# Editing a minibinder against the HycI peptidase

A surface that mixes oily and charged side chains sets a binder a chemical problem: covering nonpolar groups is favorable, but stripping water from nearby charges is costly. This site on hydrogenase maturation peptidase HycI, from Chloroflexota, is such a surface, with methionines and aromatic rings among acidic residues and arginines.

Target sequence: MTGCNRQMSRTIVLGIGNQLGGDDAAGIRLVDILNRRLHGAKAPCPAQVTAIDAGTAPESYASVIRRHQPDLLLLVDAADMGLPPGALRIIRPEKISLLSFSTHHMPLSMFISYVKDFCGEVVLVGVQPEQTEMGKHISQAVRDSMRKLADAILEGRAVQIAPLE

Starting design, an 84-residue minibinder: LAELIAEHDSKSGVILFYTTMLARQTALLERKIASGKDSKLTEAEKAQSIALIAMLKTRAAKNDPKLKKATKRLKKAMKENGLN

Folding the sequences together gives this model.
């Protein structure tokens, strides 16, 4: 038996966003960063992280989440929180209806309510966008924040992100 | 987990999600109707109902017969609560 068989924490990161919408692509960028780091690293044992590009339809992966039953489901999306660009916050369920996300017509609260019984914990992280105009690049502030968030995820620190007040 | 992602049937999963959400929302609205004339939809309940239908319209599965039936039932419950 190897030490890897004793690792109990399984994390799915679901990156939500629109690749064509400037900083609305933040969750997609995070997934790209995570996948590059996981591919290039020696198979780390302590945290099993799987990053999925959910695009604008995270509900497409609800059956994967139900079957896998992760210990942590981490949802990452751009959210206009009234903060400086690139700010990261955990968004508690009661705050979701107050915010605008990249998922234009999807109430994240409905998705969370559906999947929460299949997961040990569900955490929504919002990143404050600077620009979301079609055809714009992801801003430097959001790119920097996605790198920092990737570090936090791989180090098991993402749940320590400050909640949105 | 890679095997689950590779076996992922996005159309079937989307149908299950939306039939569940449409049925839950319809049941909520039907309970409001059954509670009598003093029950009203909140603005959040109205917005959730509209958003759910709008989300489904953007999906490839929107024309699935189960989803069409569930959407029609939600729209009926919305009309009975004064929402169009």
């Amino acid at each position: 038996m190897t030490g890897c068989n004793r690792q109990m924490s399984r994390t799915i990161v679901l990156g939500i966003g629109n690749q064509l919408g400037g900083d609305d692509a933040a969750g997609i960028r995070l997934v790209d960063i995570l996948n590059r780091r996981l591919h290039g690293a020696k198979a780390p044992c302590p945290a099993q992280v799987t990053a999925i590009d959910a695009g604008t339809a995270p509900e497409s992966y609800a059956s994967v989440i139900r079957r896998h039953q992760p210990d942590l489901l981490l949802l990452v999306d751009a959210a206009d929180m009234g903060l400086p660009p690139g700010a990261l916050r955990i968004i508690r369920p009661e705050k979701i209806s107050l915010l605008s996300f990249s998922t234009h017509h999807m109430p994240l609260s409905m998705f969370i309510s559906y999947v929460k019984d299949f997961c040990g914990e569900v955490v929504l992280v919002g990143v404050q966008p600077e620009q979301t105009e079609m055809g714009k690049h992801i801003s430097q502030a959001v790119r920097d924040s996605m790198r920092k968030l990737a570090d936090a995820i791989l180090e098991g620190r993402a749940v320590q992100i400050a909640p949105l007040e | 987990l890679a095997e689950l992602i590779a076996e992922h049937d996005s159309k079937s999963g989307v149908i299950l999600f939306y039939t569940t959400m449409l049925a839950r929302q319809t049941a909520l609205l039907e309970r409001k109707i059954a509670s009598g004339k003093d029950s009203k939809l909140t603005e959040a309940e109205k917005a959730q109902s509209i958003a759910l239908i709008a989300m489904l319209k953007t999906r490839a599965a929107k024309n699935d017969p189960k989803l069409k039936k569930a959407t029609k039932r939600l729209k009926k419950a919305m009309k009975e609560n004064g929402l169009n």

All structures and binding outcomes here come from computational prediction, not measurement. Each trial edits the best binder so far, called the reference, and is compared with it.

## Phe17Leu

Phe17, in the binder's first helix, nestles against target Glu59, Met106, Phe111 and Tyr114. What happens with leucine there?

Predicted affinity falls sharply, and the binder can no longer be placed reliably. Leucine is also nonpolar, but probably cannot fill the space of the broad ring.

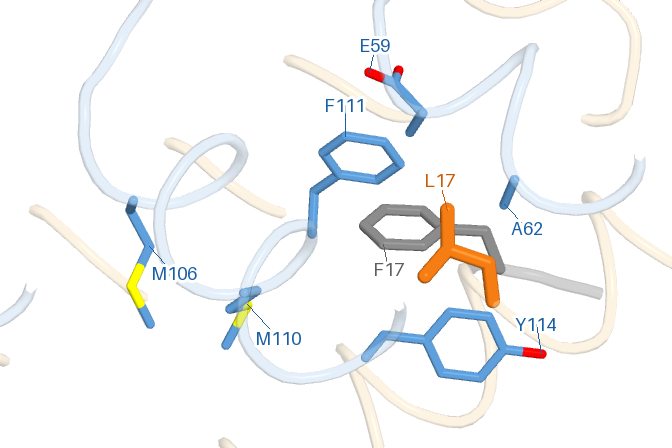
Phe17Leu, with the old side chain gray, the new one orange, and target residues, including Met106, Phe111 and Tyr114, blue. Throughout, dashed lines are the polar contacts of just the one model drawn; a bond that most other predictions lack is treated as absent in the text.

## Tyr18Lys + Leu52Phe + Arg59Trp

Binder Tyr18 hydrogen-bonds to target Glu59. In the binder's second helix, Leu52 touches target Met110, while Arg59 forms a salt bridge with target Glu59 and contacts Thr56 and Ala57. How does replacing all three play out?

The set is predicted to be very harmful, leaving no credible binding arrangement. Losing both polar partners of Glu59 may contribute, as may the added bulk.

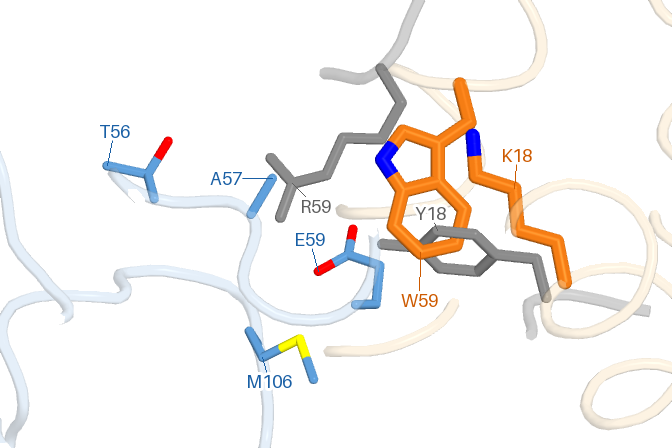
Arg59Trp and Tyr18Lys, overlaid on the reference pose near target Thr56, Ala57, Glu59 and Met106.

## Gln25Met + Ala51Val + Arg59His

Binder Gln25 and Ala51 graze target Met110 and Pro107, respectively, and Arg59 pairs with target Glu59. What do methionine, valine and histidine bring?

Predicted affinity falls. Val51 settles against target Met106 and Pro107, and binder Arg24 gains a salt bridge to target Asp117. However, Met25 and His59 find no lasting partner, and binder Tyr18 releases Glu59. These losses may outweigh the gains.

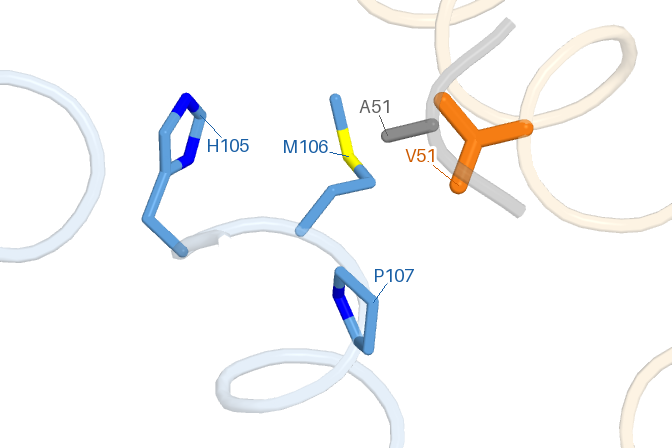
Ala51Val beside target His105, Met106 and Pro107.

## Phe17Tyr + Met55Thr + Arg59Lys

Binder Phe17 occupies a largely nonpolar pocket, Met55 covers target Met106 and Pro107, and Arg59 reaches target Glu59. How do tyrosine, threonine and lysine compare?

Together they are predicted to be severely harmful, and the complex becomes uncertain. A buried hydroxyl at 17 or the shorter reach at 55 could be responsible, but no edit is isolated.

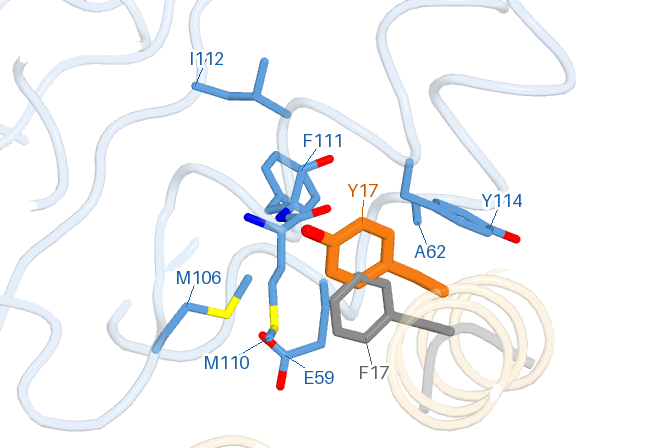
Phe17Tyr, overlaid on the reference pose among target residues including Met106, Phe111, Ile112 and Tyr114.

## Leu16Arg + Tyr18Asn + Gln25Val + Arg59Leu

Binder Leu16 brushes target Tyr114, Gln25 skims target Met110, and Tyr18 and Arg59 both hold target Glu59. What follows when all four change?

There is a steep fall in predicted affinity, with no dependable pose to inspect. Both partners of Glu59 are again replaced, which suggests that this reference relies on them.

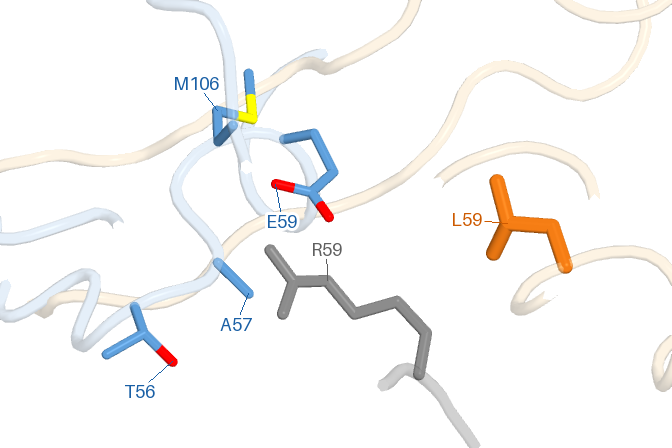
Arg59Leu, overlaid on the reference pose near target Thr56, Ala57, Glu59 and Met106.

## Ile15Ser

Binder Ile15 makes no consistent contact with the target. What does a small, polar serine do here?

The edit is predicted to be harmful. Ser15 also stays off the target, while binder Leu16 and Arg59 gain packing against target Arg66 and Glu59, respectively. These contacts do not explain the decline.

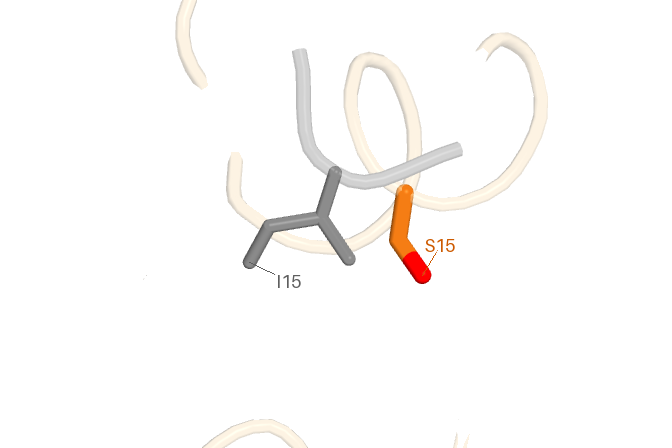
Ile15Ser, with no target residue near enough to draw.

## Asp64Asn

Binder Asp64, in the second helix, has no regular partner on the target. What comes of swapping its acid for a neutral amide?

Predicted affinity rises, and this variant becomes the reference. Asn64 remains outside the interface, but the binder shifts. Its Leu1 and Leu4 give up some packing, while its Asp9 gains hydrogen bonds to target Ser63 and a salt bridge to target Arg67. The benefit seems indirect, perhaps arising from this new polar anchor.

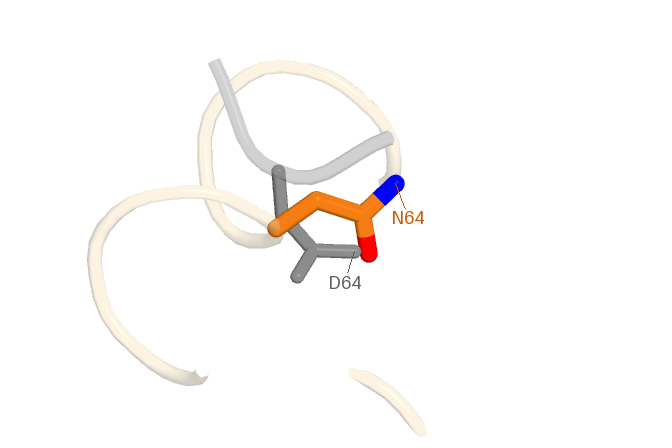
Asp64Asn, with no target residue close enough to show.

## Phe17Ile

Binder Phe17 now touches target Met110 as well as Glu59, Met106, Phe111 and Tyr114. How does isoleucine fare?

Predicted affinity falls. Ile17 picks up target Ala62 but misses Met110 and Phe111, and binder Asp9 and Tyr18 lose hydrogen bonding. As with leucine, a branched aliphatic chain appears to be a poor substitute for the flat ring.

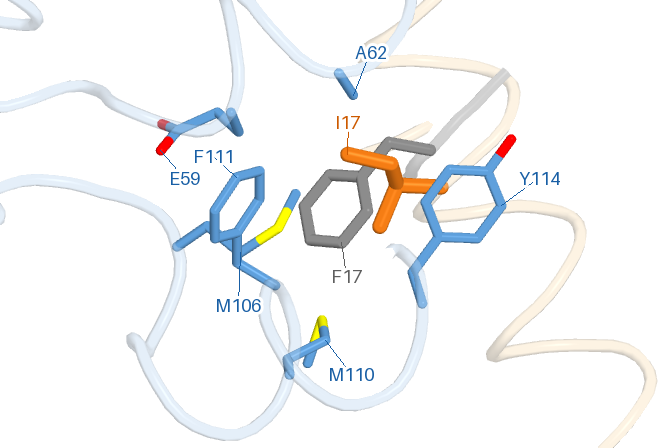
Phe17Ile among target Glu59, Ala62, Met106, Met110, Phe111 and Tyr114.

## Leu16Arg + Gln25Val + Glu30Lys + Arg59Leu

Binder Leu16 grazes target Arg66 and Tyr114, Gln25 rests on target Met110, and Glu30 has no stable contact. Binder Arg59 now hydrogen-bonds to the backbone of target His105. What is the effect of changing all four?

The combination is predicted to be very harmful. Arg16 lies against the like-charged target Arg66, and the other new residues stay clear of the target. The binder shifts, separating its Asp9 from target Ser63 and Arg67. Losing that anchor is a plausible cause, although binder Glu7 takes over the pairing with Arg67.

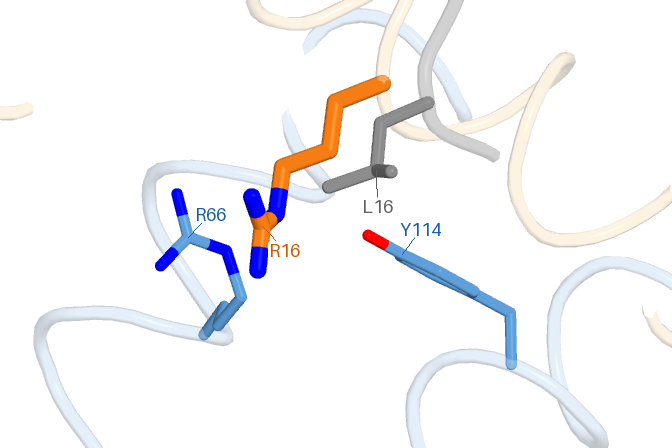
Leu16Arg beside target Arg66 and Tyr114.

## Ile15Ser + Leu16Arg + Leu52Asp + Lys62Ala

Binder Ile15 and Lys62 lack lasting target contacts, Leu16 brushes target Arg66 and Tyr114, and Leu52 leans on target Met110. Where do these four edits lead?

They are predicted to be helpful as a group, and all pass into the reference. Arg16 lies along target Arg66 despite their shared charge, Asp52 keeps the Met110 contact, and binder Ser15 and Ala62 stay outside the interface. The contacts offer no clear explanation. Ile15Ser alone lowers predicted affinity in the starting design, so either context matters or its companions compensate.

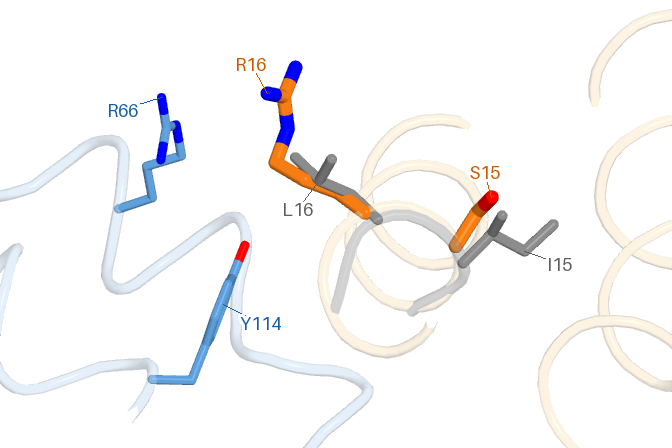
Leu16Arg and Ile15Ser, shown with target Arg66 and Tyr114.

## Arg59Leu

Binder Arg59 rests against target His105 and hydrogen-bonds to its backbone. What happens when leucine is the only edit?

It is predicted to be harmless, with no clear gain, so the reference stays. Leu59 only skims target His105 and Met106. Binder Met55 gains contact with target Met110, while binder Tyr18 and Gln25 lose packing. In this pose, the arginine's hydrogen bond seems dispensable.

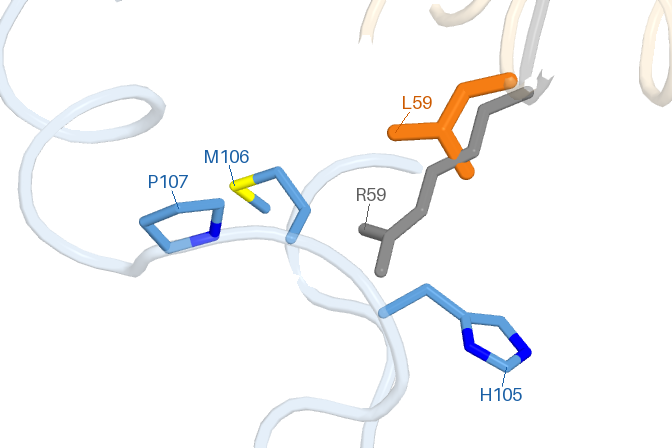
Arg59Leu beside target His105, Met106 and Pro107.

## Tyr18Trp + Arg24Ser + Arg59His

Binder Tyr18 lies against target Glu59 and Met106, Arg24 lightly touches target Ser113, Tyr114 and Asp117, and Arg59 holds target His105. How do tryptophan, serine and histidine perform?

Predicted affinity falls a long way. Trp18 keeps the same neighbors, Ser24 loses touch with the target, and His59 just grazes His105. Removing a positive charge near Asp117 or enlarging the ring at 18 may be costly, but the effects cannot be separated.

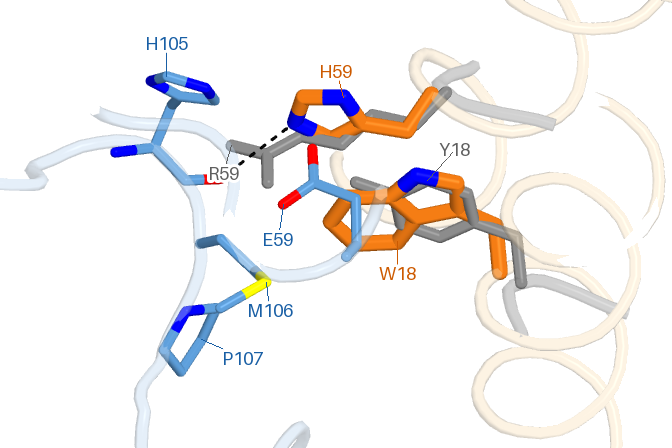
Tyr18Trp and Arg59His near target Glu59, His105, Met106 and Pro107.

## Thr20Ile + Asp52Ser + Leu56Thr

Binder Thr20 sits against target Tyr114, while Asp52 and Leu56 both touch target Met110. What results from enlarging the first and shortening the other two?

The result is a large fall in predicted affinity. Ile20 still meets Tyr114, and binder Arg16 gains a hydrogen bond to it. But Ser52 leaves Met110, Thr56 hardly reaches it, and binder Met55 loses target Pro107. Thinner coverage of this nonpolar patch is a likely reason.

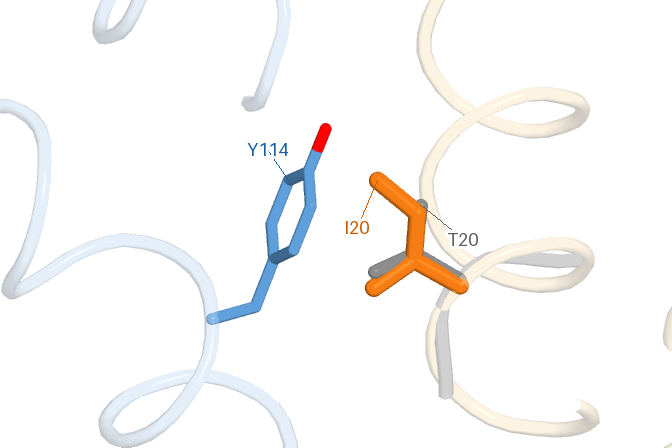
Thr20Ile beside target Tyr114.

## Asp9Trp + Phe17Leu + Gln25Arg + Arg59Gln

Binder Asp9 engages target Ser63 and Arg67, Phe17 fills its pocket, Gln25 touches target Met110, and Arg59 contacts target His105. How does the design respond to replacing them together?

This is predicted to be highly harmful, and no trustworthy complex emerges. Phe17Leu might suffice, given its effect on the starting design, and tryptophan cannot reproduce the salt bridge of Asp9.

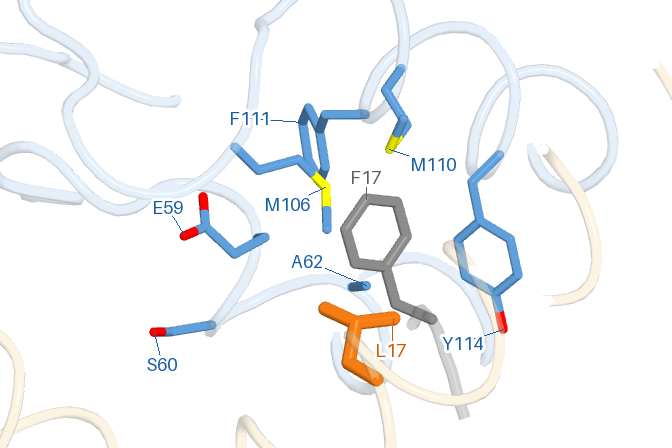
Phe17Leu among target residues including Met106, Met110, Phe111 and Tyr114.

## Asn81His

Asn81, near the binder's C terminus, has no persistent target contact. What does histidine do there?

Predicted affinity holds about level, and the reference is kept. His81 does not engage the target either, which probably explains the indifference.

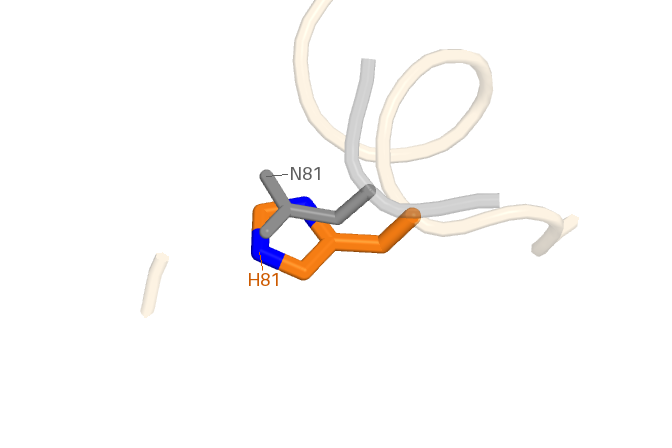
Asn81His, with no target residue within drawing range.

## Ser49Asn + Arg59Leu + Ala60Leu

Binder Ser49 and Ala60 lie outside the interface, while Arg59 hydrogen-bonds to the backbone of target His105. What do an asparagine and two leucines do together?

Predicted affinity rises, making this the new reference. Leu59 now rests against His105, while Asn49 and Leu60 make no lasting target contact. Changes elsewhere match those with Arg59Leu alone. Since that single edit is predicted to be neutral, its companions probably contribute, perhaps by adjusting how the helix presents Leu59.

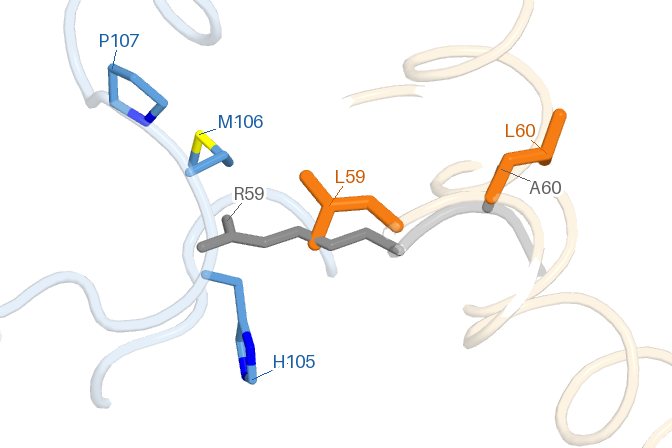
Arg59Leu and Ala60Leu, shown with target His105, Met106 and Pro107.

## The final design

This last reference is the best overall, with a confidently modelled interface and predicted affinity far above the start. It carries Ile15Ser + Leu16Arg + Ser49Asn + Leu52Asp + Arg59Leu + Ala60Leu + Lys62Ala + Asp64Asn.

Final sequence: LAELIAEHDSKSGVSRFYTTMLARQTALLERKIASGKDSKLTEAEKAQNIADIAMLKTLLAANNPKLKKATKRLKKAMKENGLN

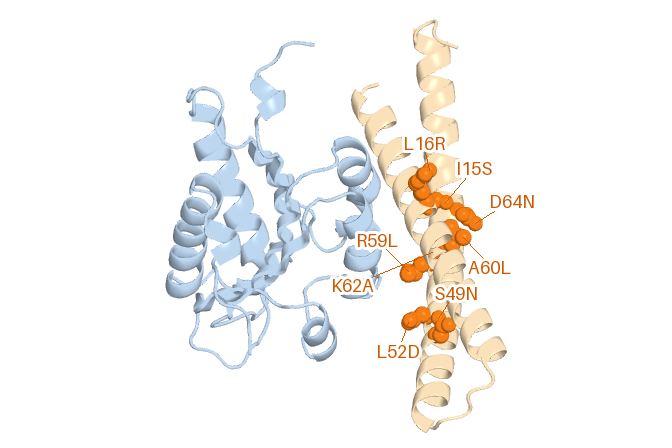
The whole final complex, with the target pale blue, the binder pale orange, and side chains that differ from the start as orange spheres.

## What this target wants from a binder

The predictions favor phenylalanine at binder position 17, set among target Glu59, Met106, Met110, Phe111 and Tyr114. Binder Thr20 and Met21 extend this core over Tyr114. Binder Met21, Asp52, Met55 and Leu56 surround target Met110, and reach may matter more than oiliness at 52. A leucine at binder position 59 can cover target His105 in the final pose.

Around the core, the predictions favor complementary polar groups: binder Asp9 with target Ser63 and Arg67, binder Ser10 with the backbone of target Ser60, and binder Arg24 with target Asp117. These roles are inferred from contacts, without single edits to confirm them. Binder Arg16 is tolerated beside target Arg66, so a nearby like charge need not rule out a design.

The predictions argue most directly against leucine or isoleucine at binder position 17. They also disfavor combinations that dislodge Asp9, replace Tyr18 along with Arg59, or shorten positions 52 and 56. Edits outside the interface can move predicted affinity either way, so each is best judged in the whole modelled complex.